The surface this antibody Fv covers is a largely hydrophobic patch, formed by a helix near the target's N-terminus, a central loop and a C-terminal tail rich in arginine and aromatic residues. The target is a nitrile hydratase alpha/thiocyanate hydrolase gamma domain-containing protein from Bacillales. All structures and binding effects here come from computation, not measurement.

Target sequence: MVTADQLLKNQIIQKAWEDPSFKERLLTNPKAAIKELLGISIPDHVELTTQEETKDHFVLVIPPNPAETLPADNVRRFFW

Starting design: VH: QVQLVQSGAEVKKPGSSVKVSCKASGGTIKYFVIHWVRQAPGQGLEWMGGIFLLLDKTDYNQRFKGRVTITADESTSTAYMELSSLRSEDTAVYYCARSDGLLFEFHLLAYWGQGTLVTVSS VL: DIVMTQTPLSLSVTPGQPASISCRSSQSLLDYRGYNDLHWYLQKPGQSPQLLIYFASYRDSGVPDRFSGSGSGTDFTLKISRVEAEDVGVYYCMQSYGSPLTFGQGTKLEIK

Modelled complex:
């Protein structure tokens, strides 16, 4: 299932491919660029990093280990 | 500027329905959750449900037993809440609120509309 | 549903004095990321609620630093270090850990 997070990231990336000026803003001040594009405010305490991949430069992202996520506690969850 | 502007006050009879609108500006409505919260006179806040157009999902507070329908129209940037089979205890101010995707979590009510008074009386 | 209990339900404070509001949840609000899914709102007279504190301890933009939030798990506190006249209204805690979103009963703050 594609998450809201993935869909939003795809929108940001697509805009960066279409608009070189936006891409530069995204790489220098990603929070402001995302607010400009989507209207989403990312809090000051959160560090957001962007990096452009190129032909010979790849970025491997290591997310938190999902095995360390606590089990469900029978609380009803939102559908999103 | 983020802004949520709601439709005007309504006076309704028991057994009828009301549909309140919430026009959102300052972003693309499908990227936010629009929530509905009500407040009976002199009482606290009660969440009714929300809609996330990006995922085409709605979630409702089960307390309303299917009397609430929440919809949104991307082309007009407007969300709607319809409450049916109105009773006198449904007299309240109805708020819309927007979750701004804090940490890509859509449950924080960061922005609120001005409220719509719905009065249900004979 | 997760029950949120606030104490006190009303509070009368001399200007310049501190205030403290307690919020307790019927279960832990600590999520898998390590955030407490507990938020504070102020509803000033005749106004819509406004966000003050999110994830227990982070101030929303524009909120004065005399407001602070603390706590973890099931016990949370909102403190106002020096109450001002503009702080009057009803304070609500809210949990976002589970559906439905639920609020405390509210704490009415008045100036004495």
């Amino acid at each position: 299932m594609v998450t809201a997070d993935q869909l939003l990231k795809n929108q940001i990336i697509q805009k960066a491919w279409e608009d070189p000026s936006f891409k530069e803003r995204l790489l220098t001040n990603p929070k402001a660029a995302i607010k400009e594009l989507l209207g989403i405010s990312i809090p000051d305490h959160v560090e957001l990093t962007t990096q452009e991949e190129t032909k010979d430069h790849f970025v491997l992202v290591i997310p938190p280990n999902p095995a360390e996520t606590l089990p469900a506690d029978n609380v009803r969850r939102f559908f999103w | 500027q983020v802004q949520l502007v709601q439709s005007g006050a309504e006076v309704k009879k028991p057994g009828s329905s009301v549909k309140v609108s919430c026009k959102a500006s300052g972003g693309t409505i499908k990227y936010f959750v629009i929530h509905w919260v009500r407040q009976a006179p002199g009482q606290g806040l009660e969440w009714m449900g929300g809609i996330f157009l990006l995922l085409d999902k709605t979630d409702y507070n089960q307390r309303f037993k299917g009397r609430v329908t929440i919809t949104a129209d991307e082309s007009t940037s407007t969300a709607y809440m319809e409450l049916s089979s109105l009773r006198s205890e449904d007299t309240a101010v109805y708020y819309c609120a927007r979750s701004d995707g804090l940490l890509f979590e859509f449950h924080l009510l960061a922005y609120w509309g001005q409220g719509t008074l719905v009065t249900v009386s004979s | 549903d997760i029950v949120m209990t606030q104490t006190p339900l009303s509070l009368s404070v001399t200007p310049g004095q501190p205030a403290s509001i307690s919020c307790r949840s019927s279960q832990s609000l600590l999520d898998y990321r390590g955030y407490n899914d507990l938020h504070w709102y102020l509803q000033k007279p005749g106004q819509s609620p406004q966000l003050l504190i999110y994830f227990a301890s982070y101030r929303d933009s524009g909120v004065p630093d005399r407001f602070s939030g603390s706590g973890s798990g099931t016990d949370f506190t909102l403190k106002i270090s020096r109450v001002e006249a503009e702080d009057v209204g009803v304070y609500y805690c809210m949990q976002s850990y589970g559906s439905p979103l639920t609020f405390g009963q509210g704490t009415k703050l008045e100036i004495k």

Residues are numbered sequentially along each chain, not by an antibody scheme. Each variant is compared with the reference, the best design so far, which is initially the starting design.

If heavy-chain R98T is introduced, the predicted verdict for binding is essentially no change. The arginine, at the base of CDR-H3, only grazes target G39, and threonine makes no lasting contact. Heavy-chain Y31 loses its hydrogen bond to target Q11, while heavy-chain L55 gains contact with target L7. In this setting the arginine seems to have little to lose. The reference stays as it is.

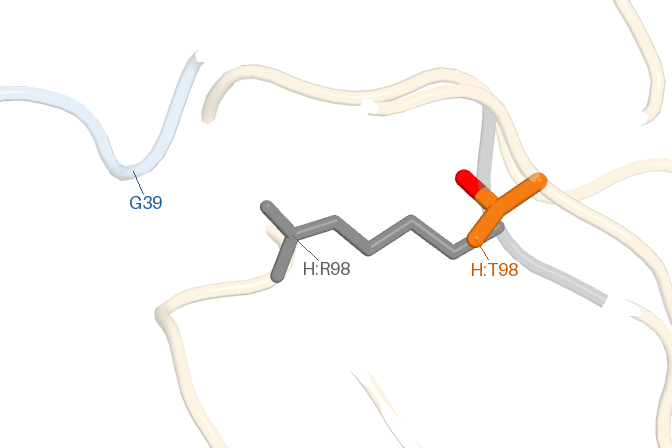
Heavy-chain R98T beside target G39, with the old side chain in gray, the new one in orange and the target in blue. These views use one predicted model apiece and draw its polar contacts as dashes; the description keeps to bonds found in a majority of the models.

Heavy-chain L103F versus the reference: the variant is predicted to bind far more tightly. Leucine at this CDR-H3 position rests on target V46, whereas phenylalanine reaches target K9, I42 and L48. The larger ring plausibly bridges the helix and the central loop, covering both hydrophobic side chains and the aliphatic part of the lysine. Its neighbors shift too, with heavy-chain L102 moving from target P43 to D5 and L8, and heavy-chain F104 taking up target P43. This variant becomes the reference.

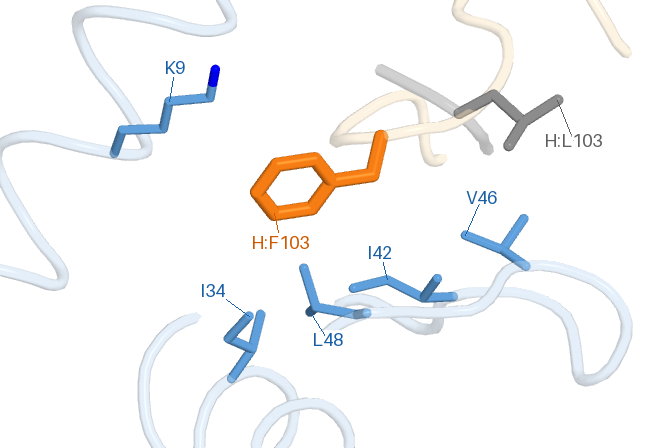
Heavy-chain L103F among target K9, I34, I42, V46 and L48.

In summary, heavy-chain D100Q is a predicted setback. The CDR-H3 aspartate lies against target I40 and hydrogen-bonds to the backbone of target S41, while glutamine only brushes both. A short carboxylate is a good partner for a backbone amide, and the longer, neutral side chain probably cannot reproduce that geometry. Aspartate is retained.

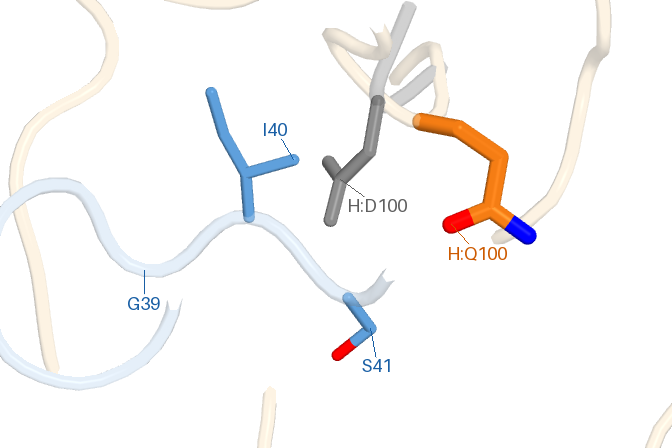
Heavy-chain D100Q beside target G39, I40 and S41.

Against the reference, light-chain G98D roughly ties on computed affinity. This CDR-L3 glycine sits at the fringe of target V75, R76 and F78. Aspartate also approaches target R77 but forms no salt bridge with either arginine. Light-chain Y32 gains a backbone hydrogen bond with target L70, while heavy-chain D59 and Y60 lose their polar links to target R76, so gains and losses may cancel. The mutation is not kept.

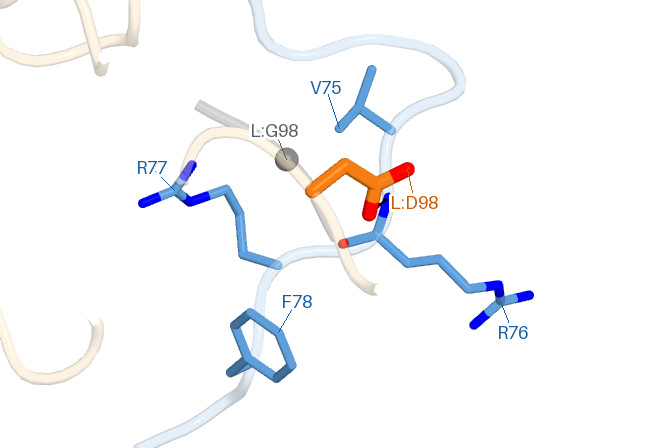
Light-chain G98D beside target V75, R76, R77 and F78.

The heavy-chain R98I variant shows reduced predicted binding. In the current reference, unlike the starting design, the arginine hydrogen-bonds to the backbone of target G39. Isoleucine makes no stable contact, and the bond from heavy-chain D100 to the target S41 backbone also disappears. The arginine's new role may explain why replacing it is costly here although threonine is tolerated in the starting design. Arginine stays.

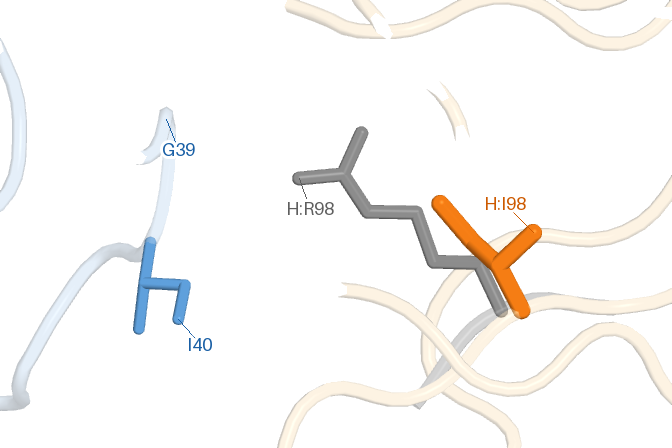
Heavy-chain R98I beside target G39 and I40.

If heavy-chain R98Y is introduced instead, binding is expected to suffer. Tyrosine can donate a hydrogen bond, yet it neither replaces the one to target G39 nor settles anywhere else on the target. As with isoleucine, heavy-chain L54 loses target A4 and heavy-chain L102 loses target D5. The backbone carbonyl appears to need arginine's flexible reach, and the reference is unchanged.

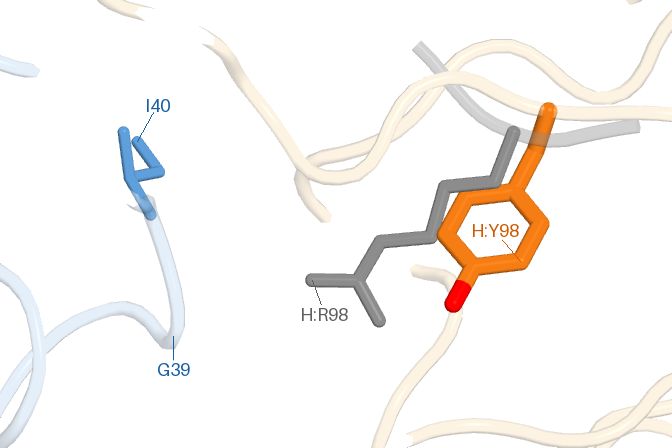
Heavy-chain R98Y beside target G39 and I40.

Light-chain Y54E versus the reference: the variant binds more tightly in the model. The framework tyrosine lies against target H45 and hydrogen-bonds to it, whereas glutamate only skims target P43 and H45, so the local contacts do not explain the gain. The benefit may come from a shift at the tail, where heavy-chain V33 and F52 gain target F79 and heavy-chain W47 gains target F78, although heavy-chain L55 and D59 release target W80. The mutation joins heavy-chain L103F in the new reference.

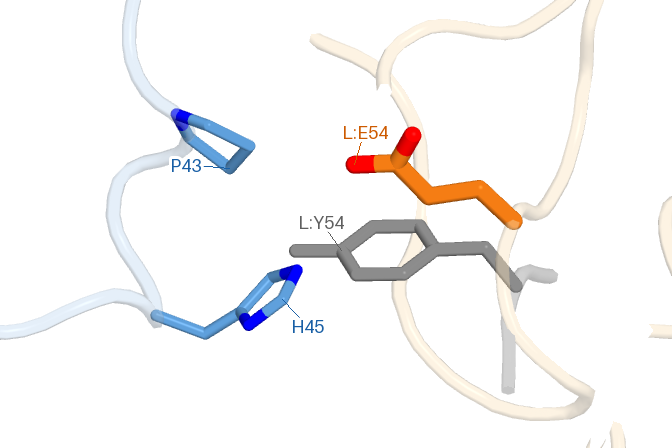
Light-chain Y54E beside target P43 and H45.

Light-chain G98D, made on this new background, amounts to a predicted setback. Glycine again lies loosely near target V75, R76 and F78, but aspartate now finds no steady partner. On either side, light-chain Y97 loses target V75 and light-chain S99 loses its backbone hydrogen bond with target R76. Aspartate forms no salt bridge in either background, and here it may also disturb the fit of CDR-L3 to the tail. Glycine stays.

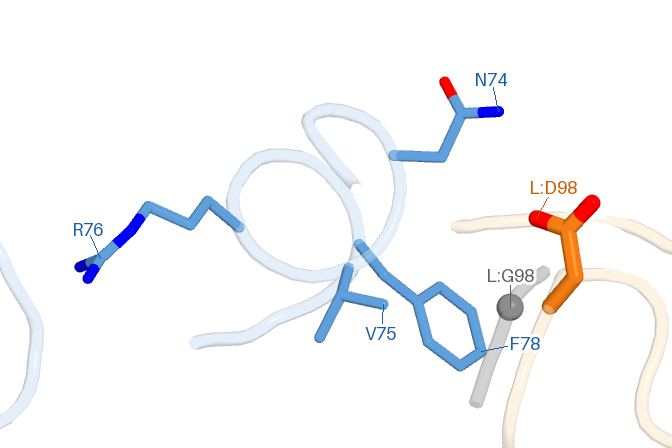
Light-chain G98D beside target N74, V75, R76 and F78.

The heavy-chain F103L variant shows greatly reduced predicted binding. Restoring leucine gives up the ring's packing against target K9 and L48, leaving a backbone hydrogen bond to target D5. A new salt bridge between heavy-chain E105 and target R77 does not make up the loss. The preference for phenylalanine thus holds with either residue at light-chain position 54, and the ring is retained.

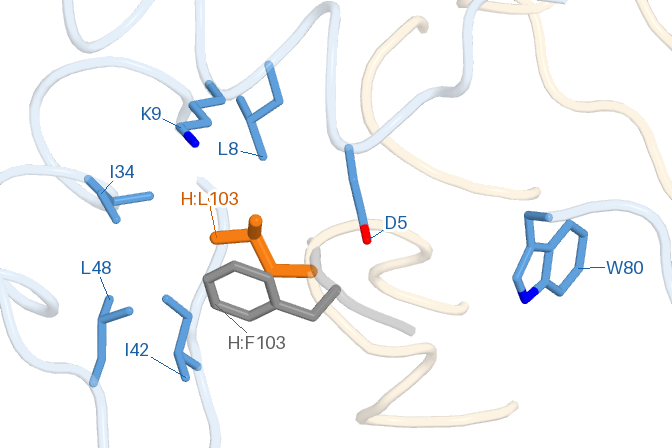
Heavy-chain F103L among target D5, L8, K9, I34, I42, L48 and W80.

If heavy-chain F106I is introduced, the computed verdict is a large impairment. This CDR-H3 phenylalanine covers target I40, I42 and P43, while isoleucine leaves that stretch and touches target W80. Heavy-chain L102 also loses target I42 and its backbone hydrogen bond to target W80. Hydrophobicity alone seems insufficient, probably because a short, branched side chain cannot span the loop as a flat ring does. The mutation is discarded.

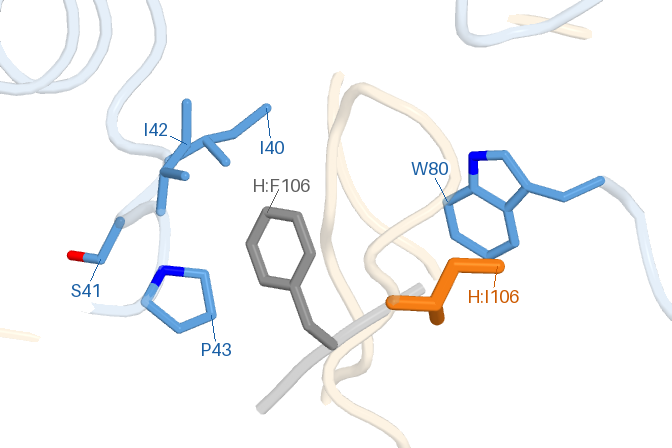
Heavy-chain F106I with target I40, S41, I42, P43 and W80.

Heavy-chain F104L versus the reference: the variant is predicted to bind more weakly. Phenylalanine at this CDR-H3 position rests on target V46, whereas leucine has only a glancing contact with target W80. Heavy-chain L102 again loses its links to target I42 and W80, which suggests that the ring also helps to position its own loop. Phenylalanine stays.

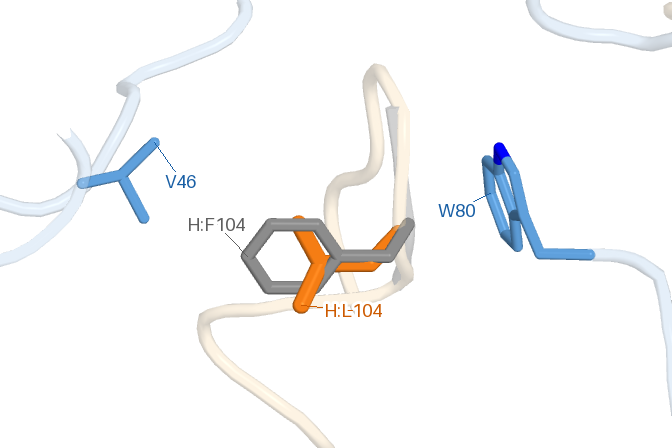
Heavy-chain F104L with target V46 and W80.

In summary, heavy-chain F106Y is a setback in the model. Tyrosine preserves the ring's contacts with target I40, I42 and P43 and adds target S41, which may be why it fares less badly than isoleucine. Yet heavy-chain L102 loses the same links to target I42 and W80. The hydroxyl may be awkward to accommodate in these mostly nonpolar surroundings, and it is not carried forward.

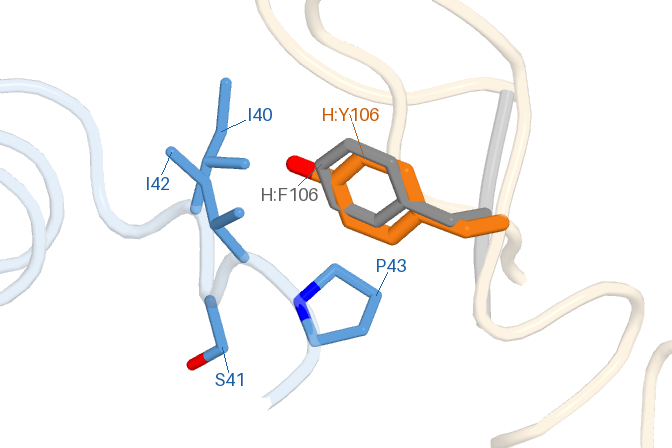
Heavy-chain F106Y beside target I40, S41, I42 and P43.

Against the reference, heavy-chain F52W loses heavily on predicted affinity. Both rings at this CDR-H2 position contact target A4, F79 and W80, so the direct partners do not explain the loss. Elsewhere, heavy-chain L55 leaves target F79 and heavy-chain L102 loses its bond to target W80, while heavy-chain V33 and H35 gain target F78. The bulkier indole may displace the tail. The reference keeps phenylalanine.

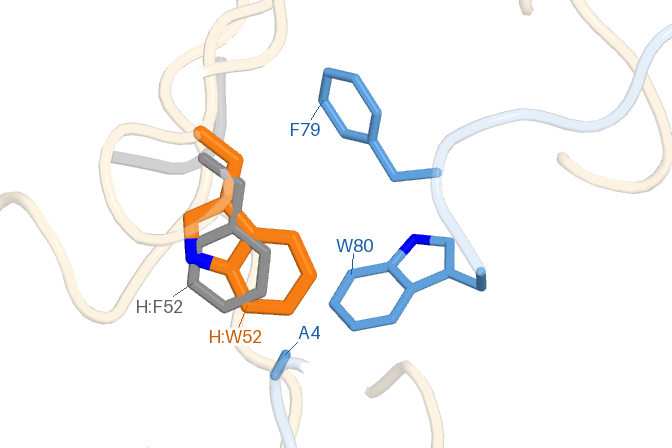
Heavy-chain F52W among target A4, F79 and W80.

The heavy-chain L54M variant shows essentially unchanged predicted binding. The CDR-H2 leucine lies on target L7 and L8, and methionine keeps both while adding target A4. This face of the helix appears to accept either medium-sized hydrophobic side chain. With no clear gain, leucine remains.

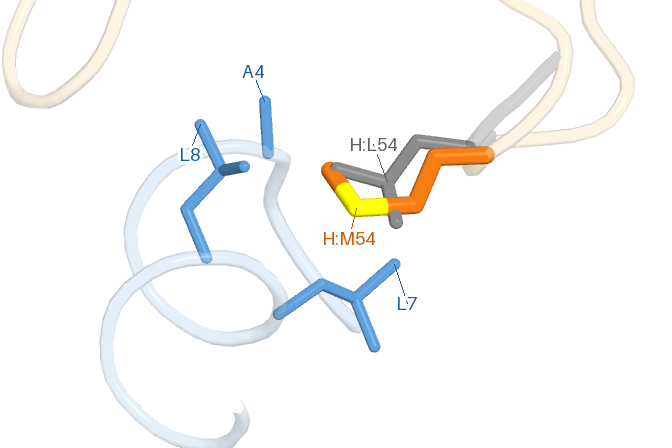
Heavy-chain L54M beside target A4, L7 and L8.

If heavy-chain F104Y is introduced, binding is expected to stay about the same. Packing on target V46 gives way to light contact with target H45, V46 and W80. Since tyrosine is tolerated and leucine is not, aromatic shape may matter more here than close contact with the valine. The reference is unchanged.

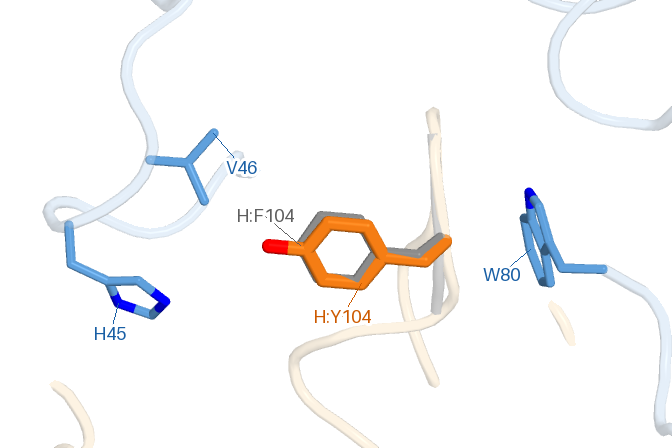
Heavy-chain F104Y with target H45, V46 and W80.

The best design overall carries heavy-chain L103F and light-chain Y54E. It is predicted to bind far better than the starting design, and its interface is modelled with moderate confidence.

Final design: VH: QVQLVQSGAEVKKPGSSVKVSCKASGGTIKYFVIHWVRQAPGQGLEWMGGIFLLLDKTDYNQRFKGRVTITADESTSTAYMELSSLRSEDTAVYYCARSDGLFFEFHLLAYWGQGTLVTVSS VL: DIVMTQTPLSLSVTPGQPASISCRSSQSLLDYRGYNDLHWYLQKPGQSPQLLIEFASYRDSGVPDRFSGSGSGTDFTLKISRVEAEDVGVYYCMQSYGSPLTFGQGTKLEIK

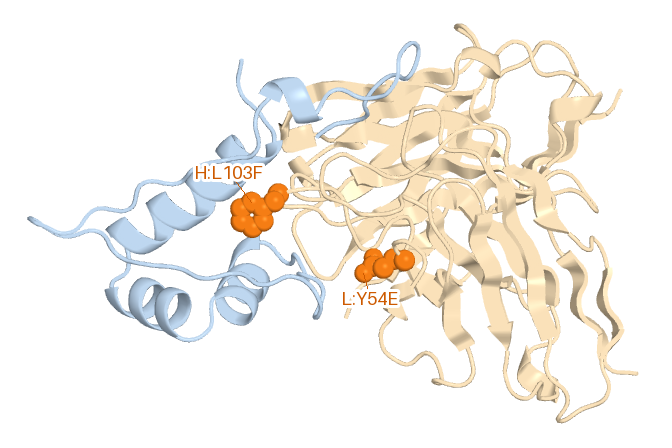
The final complex, with the target in pale blue, the binder in pale orange and the side chains that differ from the start as orange spheres.

Against this target, the predictions favor an aromatic CDR-H3. Heavy-chain F103 spans target K9 and L48, heavy-chain F106 covers target I40, I42 and P43, and heavy-chain position 104 takes phenylalanine or tyrosine. Beside these rings, heavy-chain R98 and D100 are favored for their hydrogen bonds to the backbone of target G39 and S41. Heavy-chain F52 suits the aromatic tail, and leucine or methionine at heavy-chain position 54 suits the helix. In the light chain, glutamate is preferred to tyrosine at position 54, for reasons that remain unclear, and glycine is safer than aspartate at position 98. The predictions argue most strongly against leucine at heavy-chain 103, isoleucine at heavy-chain 106 and tryptophan at heavy-chain 52, and also against leucine at heavy-chain 104 and tyrosine at heavy-chain 106.